We began with a 65-residue minibinder that laid two helices across its target, a GreA/GreB C-terminal domain-containing protein of the transcription elongation factor family, from Bacteriovoracales. Every structure and outcome here was computed, and none was measured.

The target: MDKKEIVKDLLAQLNTELEKAKAAYNTAKNTTQDADNKAESKWDTRSIEAGYLAGAQKVRVDELEMDINVIEELSDSALNKKPTVGIGSLVEIKHNDTVRKYFIAPAAGGFMVNIGGEVALVISVFSPIGNEVLDLVDGDSFEVETGDNTREYEVISYT

The starting binder: QSAKEAQKAALRRRYESEYRYDKENLEKYMEKQKDSDDKEEVENTKQIYLDAMEYRLKKIEELSQ

Co-folded model of the target and the binder:
Amino acid sequence: MDKKEIVKDLLAQLNTELEKAKAAYNTAKNTTQDADNKAESKWDTRSIEAGYLAGAQKVRVDELEMDINVIEELSDSALNKKPTVGIGSLVEIKHNDTVRKYFIAPAAGGFMVNIGGEVALVISVFSPIGNEVLDLVDGDSFEVETGDNTREYEVISYT
Amino acid sequence: QSAKEAQKAALRRRYESEYRYDKENLEKYMEKQKDSDDKEEVENTKQIYLDAMEYRLKKIEELSQ
């Protein structure tokens, strides 16, 4: 997988989510303005509820814009192979008999990227796997503890 | 204003954002895969998301104290 294509596809997905969030924010904002213009009282429930929805949507827009900026700041040098796994690494990790590809990102974990039929899961450093895999090399193992379970992972290779 | 408290609040918001991404992407994944014949792969993928979501909720709780 080409890491520049992973970043490009992640940004495309994030921008799609941003446009959805902006549309929802604009709808909520316009509803508030329409309700205010038609309201005979500022205690009109529809205007109050629209204001809360618009506030929540603005937070989501701001978060998406911040994460897009963080991902866009990944330079070509940040994507180069490093002496150990870090941000910008594409890592093959084994759990049981299954090997998966993970792209270690500074934000926006949880997205799946499909490039030419190959799938990578984007994970942030704020995730269990992303946090534990930092500074490891091929052949290193790590564990993730969640509730009563412990899962063992092995770094197979990275770029 | 404490720089330490501002940093803690920013970190909490980071985990909240990551939780939202996981939840939304898991929902999309499960919908796309609801008729999949590879039940083991779907369950394994679901557990990766659930583990991440649980981790993030734990961090949010710690950062809210």

On the binder's first helix, Leu11, Arg14 and Tyr15 gathered around target Phe126. Binder Glu18 hydrogen-bonded to target Ser124 and the backbone of Ala108 and Gly109, while binder Tyr21 lay between the target's helices and its Phe111. The second helix ran past target Arg100 and Arg151, with binder Tyr49 against target Gly110 and binder Tyr55 over target residues 126 to 128.

## Design 1: Asn44Asp

The Asn44Asp variant was predicted to bind the target better. On the second helix, the asparagine had only grazed target Arg100. The aspartate formed salt bridges with target Arg100 and Arg151 and a hydrogen bond to His95, so a negative charge of nearly the same size probably suited this basic patch. This became the parent sequence, the base for further substitutions.

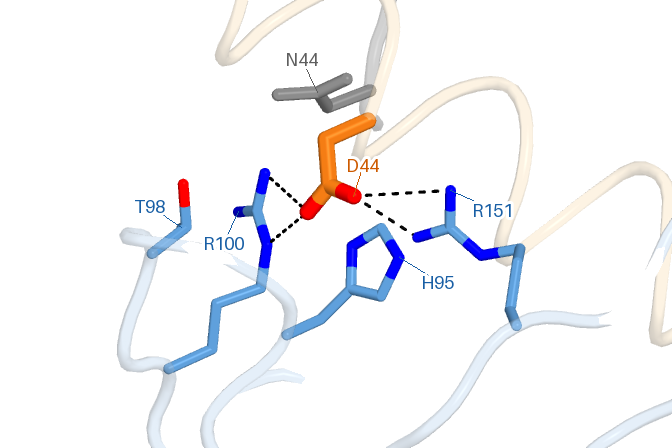
Asn44Asp, with the old side chain in gray, the new one in orange, and target His95, Arg100 and Arg151 in blue. Dashes in these pictures mark polar contacts in a single prediction; the text goes by what most predictions agree on, which may be fewer bonds.

## Design 2: Thr45Gln/Asp51Phe/Ala52Trp/Glu54Ser

The prediction was that Thr45Gln/Asp51Phe/Ala52Trp/Glu54Ser weakened binding greatly. In the parent, binder Thr45, Asp51 and Glu54 had made polar contacts with target Arg100, Arg151 and Gly147, respectively, and Ala52 sat near target Pro128. Losing those contacts while adding bulky rings may have spoiled the fit, but the variant could not be placed reliably, and no single substitution could be blamed. We kept the parent.

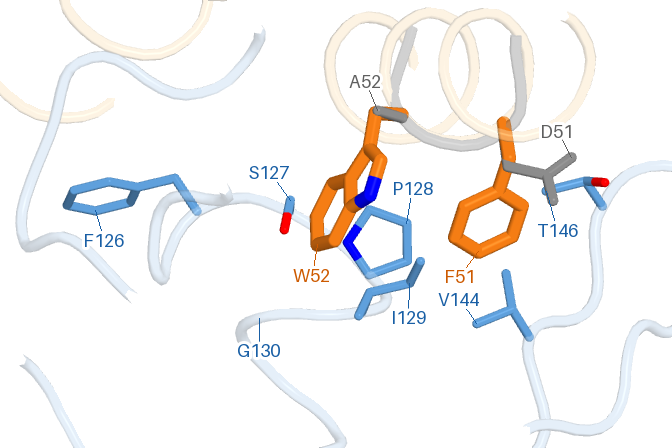
Asp51Phe and Ala52Trp, overlaid on the parent's pose near target Pro128, Val144 and Thr146.

## Design 3: Glu16Arg

All told, the Glu16Arg variant was modelled to bind no differently. Neither side chain at this first-helix position held a steady contact with the target, which likely explains why reversing the charge mattered so little. It was not adopted.

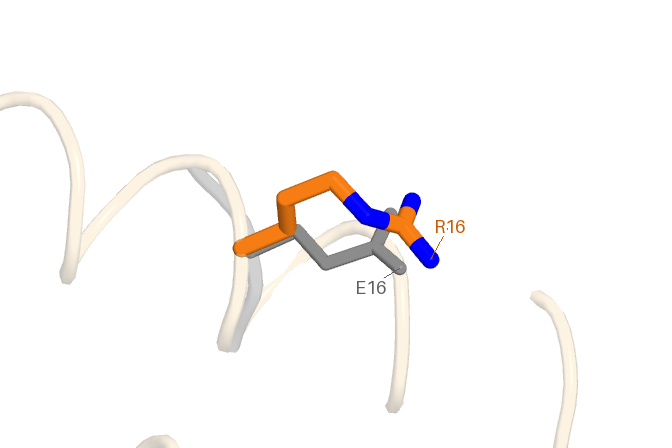
Glu16Arg, with no target residue near enough to draw.

## Design 4: Glu18Lys/Tyr21Phe/Asp22His/Glu54Ala

The Glu18Lys/Tyr21Phe/Asp22His/Glu54Ala variant was predicted to bind far worse and was dropped. It gave no trustworthy pose, leaving only the old contacts to reason from. Lysine could not accept hydrogen bonds from the target's loop as Glu18 could, and phenylalanine lacked the hydroxyl that had bonded to target Asp67. Binder Asp22 had been close to the same loop, and Glu54 against target Thr146. I suspect the charge reversal, but it was not tested alone.

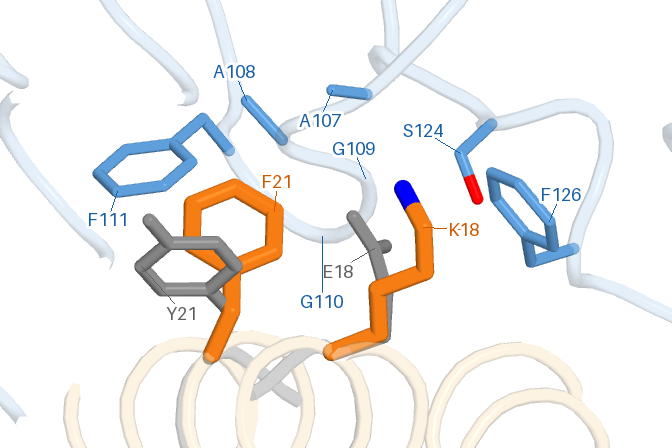
Tyr21Phe and Glu18Lys, overlaid on the parent's pose near target Ala108, Gly109, Phe111 and Ser124.

## Design 5: Tyr49Glu

The computation suggested that Tyr49Glu weakened binding. The tyrosine had rested on target Gly110, Met112 and Leu121 and hydrogen-bonded to the Gly110 backbone. Glutamate kept only the Met112 contact. A charged side chain was presumably a poor replacement for a ring on this largely nonpolar surface, and the tyrosine stayed.

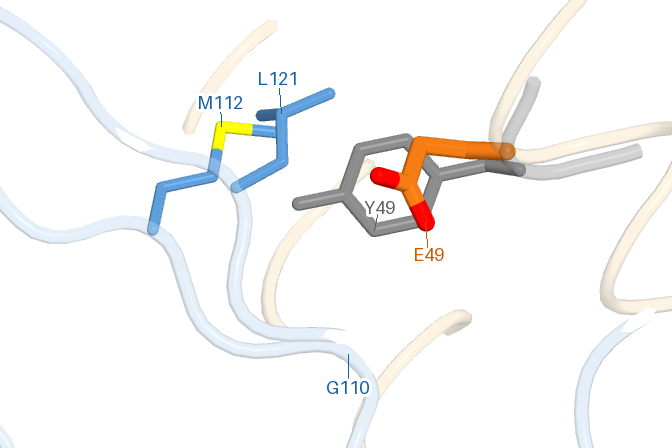
Tyr49Glu beside target Gly110, Met112 and Leu121.

## Design 6: Ser17Arg/Lys28Arg/Glu41Asp/Thr45Ile

Taken together, Ser17Arg/Lys28Arg/Glu41Asp/Thr45Ile gave stronger predicted binding. Binder Ser17 had scarcely reached target Glu63 and Asp67, whereas arginine lay against both and formed a salt bridge with Asp67, as binder Arg14 lost its own. Binder Arg28 and Asp41 preserved the bridges to target Glu17 and Arg100, and Ile45 exchanged a hydrogen bond to Arg100 for packing. Nearby, binder Ile48 gained contact with target Leu121.

Better packing on either helix could have helped, though the contributions could not be separated. All four substitutions entered the parent sequence.

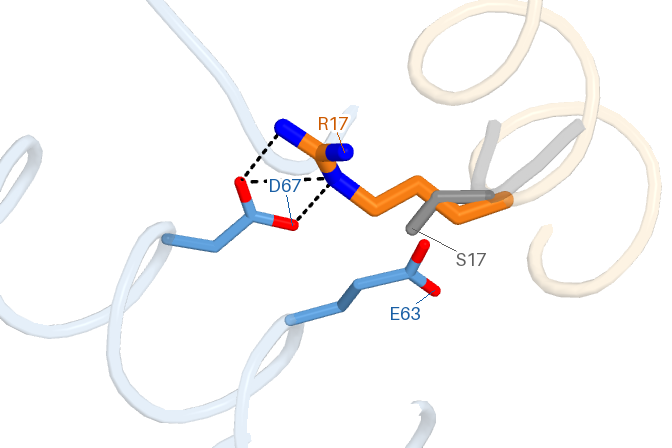
Ser17Arg beside target Glu63 and Asp67.

## Design 7: Arg56Gln

The Arg56Gln variant was expected to bind the target better. Late in the second helix, glutamine kept the hydrogen bond to the backbone of target Phe126 but gave up contact with Ser127. On the other helix, binder Arg14 regained its bridge to target Asp67 and binder Arg17 added one to Glu63, while some other contacts lapsed. The local contacts did not explain the gain. This design became the parent sequence.

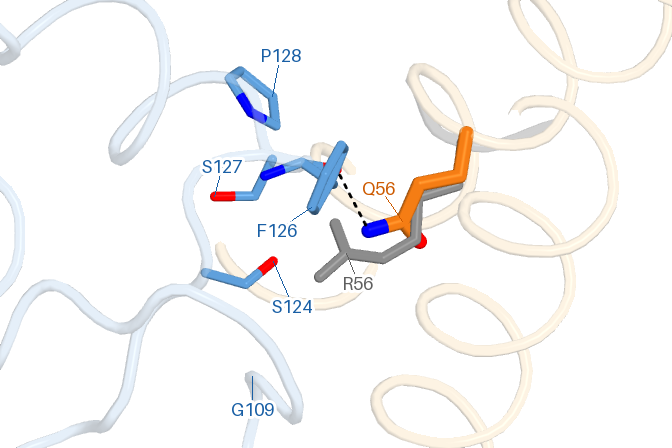
Arg56Gln near target Phe126, Ser127 and Pro128.

## Design 8: Arg14Lys/Arg17Lys/Ala52Ile/Glu54His

By prediction, Arg14Lys/Arg17Lys/Ala52Ile/Glu54His left binding essentially unchanged. Binder Lys14 lost the bridge to target Asp67, and Lys17 bridged to Asp67 but no longer to Glu63. Binder Ile52 settled onto target Ser127 and Pro128, while His54 let go of target Thr146 and Gly147. Gains and losses may have cancelled, and the parent was retained.

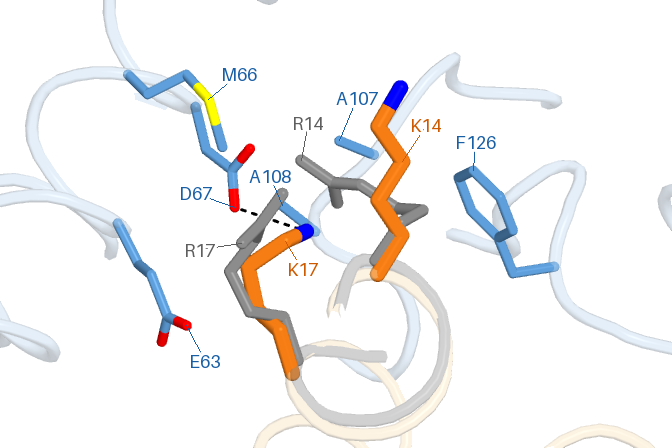
Arg17Lys and Arg14Lys near target Glu63, Met66, Asp67 and Phe126.

## Design 9: Arg17Glu

Overall, the Arg17Glu variant was computed to bind no differently. This put an acid beside target Glu63 and Asp67, replacing salt bridges with like charges. Binder Arg20 picked up a bridge to Glu63, which may have compensated, or the bridges from position 17 may simply have been worth little. The parent kept arginine.

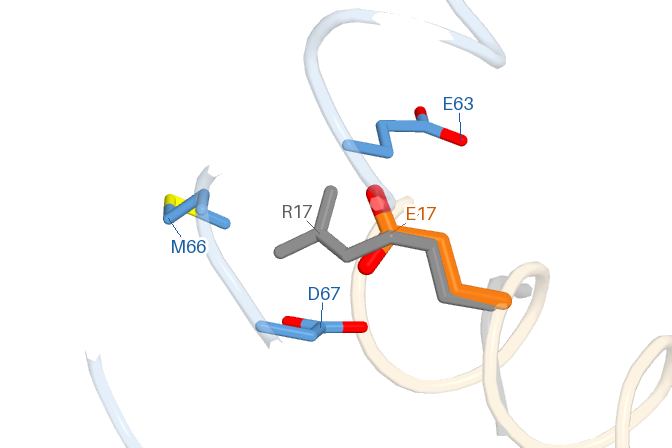
Arg17Glu next to target Glu63, Met66 and Asp67.

## Design 10: Arg14Gln

The Arg14Gln variant was predicted to bind about as well and was set aside. Glutamine lost the salt bridge to target Asp67 but still leaned on Phe126. Apparently a fairly long neutral side chain was enough here.

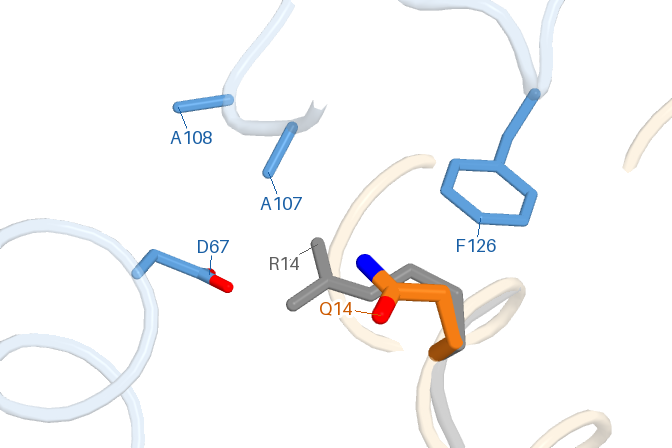
Arg14Gln near target Asp67 and Phe126.

## Design 11: Arg20His

The expectation was that Arg20His left binding about where it was. Binder Arg20 had lain against target Arg60 despite their shared charge, and histidine made no lasting contact. Removing both packing and repulsion may have been an even trade. The parent stood.

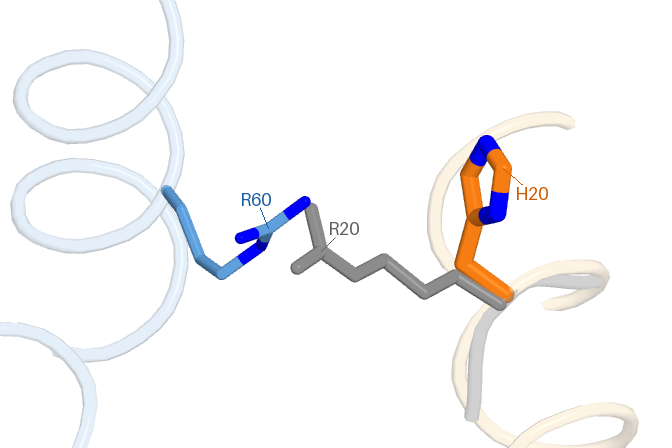
Arg20His near target Arg60.

## Design 12: Arg17His

On balance, the Arg17His variant matched the parent in modelled binding and did not replace it. Histidine touched and hydrogen-bonded to target Glu63, without arginine's salt bridges to Glu63 and Asp67. That again suggested those bridges were dispensable.

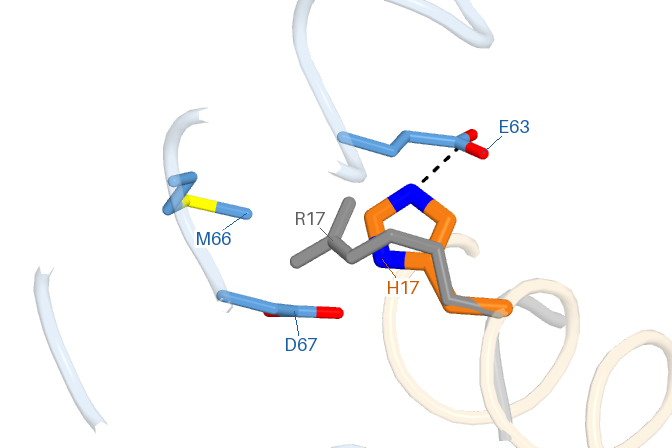
Arg17His beside target Glu63, Met66 and Asp67.

## Design 13: Tyr21Leu

The Tyr21Leu variant was computed to bind about as well. Leucine held on to target Ala108 and Phe111 but no longer reached Leu14, Leu64 or Asp67. The retained hydrophobic packing may have been the useful part, since neither ring nor hydroxyl seemed necessary. Tyrosine remained in the parent.

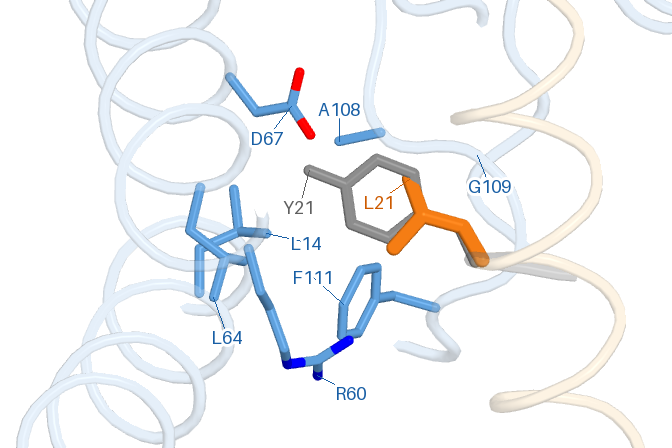
Tyr21Leu among target Leu14, Leu64, Asp67, Ala108 and Phe111.

## Design 14: Arg14Gln/Arg20Gln/Arg28Lys/Asp51Asn

The prediction for Arg14Gln/Arg20Gln/Arg28Lys/Asp51Asn was essentially unchanged binding. Binder positions 14, 28 and 51 lost their salt bridges to target Asp67, Glu17 and Arg151, respectively, and Gln20 only brushed target Arg60. Packing against target Phe126, Val144 and Thr146 survived. Salt bridges open to water often contribute little, which may have been the case here. None of these was carried forward.

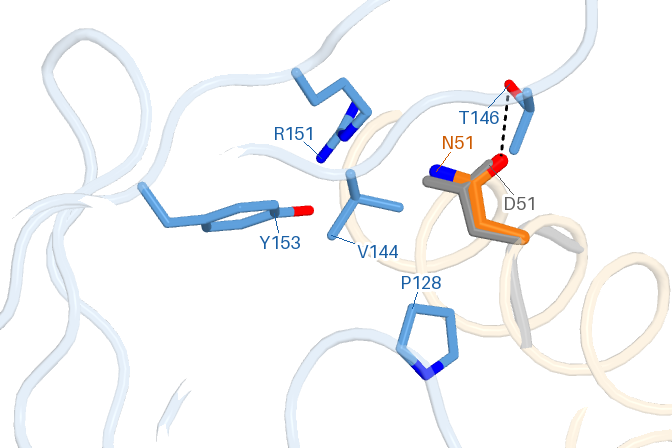
Asp51Asn near target Val144, Thr146 and Arg151.

## Design 15: Arg20Val

All told, the Arg20Val variant was expected to bind no differently, and we kept the parent. The short valine hardly reached target Arg60, on which arginine had rested. As with histidine and glutamine, the target seemed to ask little of this position.

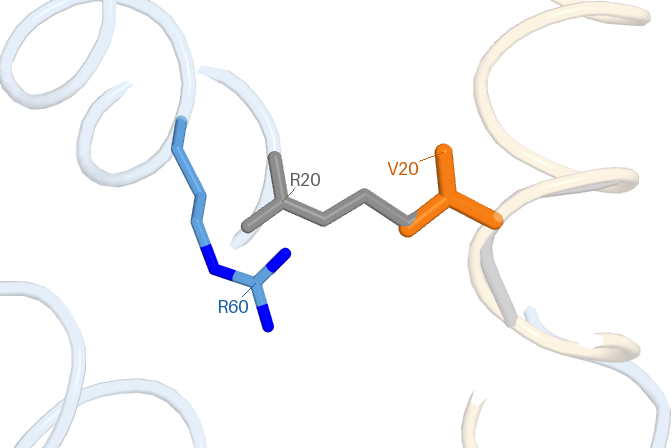
Arg20Val near target Arg60.

## Design 16: Tyr55His

The Tyr55His variant was predicted to bind about as well and was not taken up. Histidine lost tyrosine's contact with target Phe126 but still covered Ser127 and Pro128, so a smaller ring appeared sufficient.

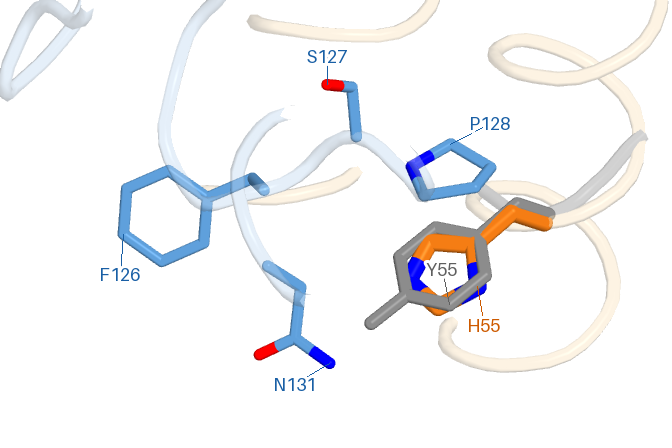
Tyr55His beside target Phe126, Ser127 and Pro128.

## What the target wanted

The best overall was design 7, carrying Ser17Arg/Lys28Arg/Glu41Asp/Asn44Asp/Thr45Ile/Arg56Gln. It was predicted to bind far better than the start, with a confidently modelled interface.

Its sequence: QSAKEAQKAALRRRYEREYRYDKENLERYMEKQKDSDDKEDVEDIKQIYLDAMEYQLKKIEELSQ

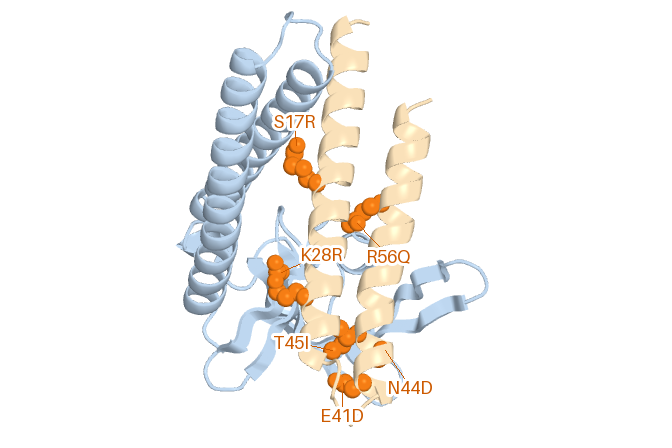
The final complex, with the target in pale blue, the binder in pale orange, and side chains that differ from the start as orange spheres.

The predictions most clearly favored an aspartate at binder position 44, facing target Arg100 and Arg151, a tyrosine at 49 against target Gly110, and glutamine over arginine at 56. Binder Arg17, Arg28, Asp41 and Ile45 were favored only as a group. Binder Glu18, bonded to the target's loop, looked worth preserving, although that evidence was indirect.

Elsewhere the predictions accepted alternatives that kept some packing: tyrosine or leucine at binder position 21, tyrosine or histidine at 55, and arginine, lysine or glutamine at 14. Charge at 16, 17 and 20 made little difference. They disfavored glutamate at 49 and, most strongly, the combinations that put bulky rings at 51 and 52 or a lysine at 18 while removing other polar contacts.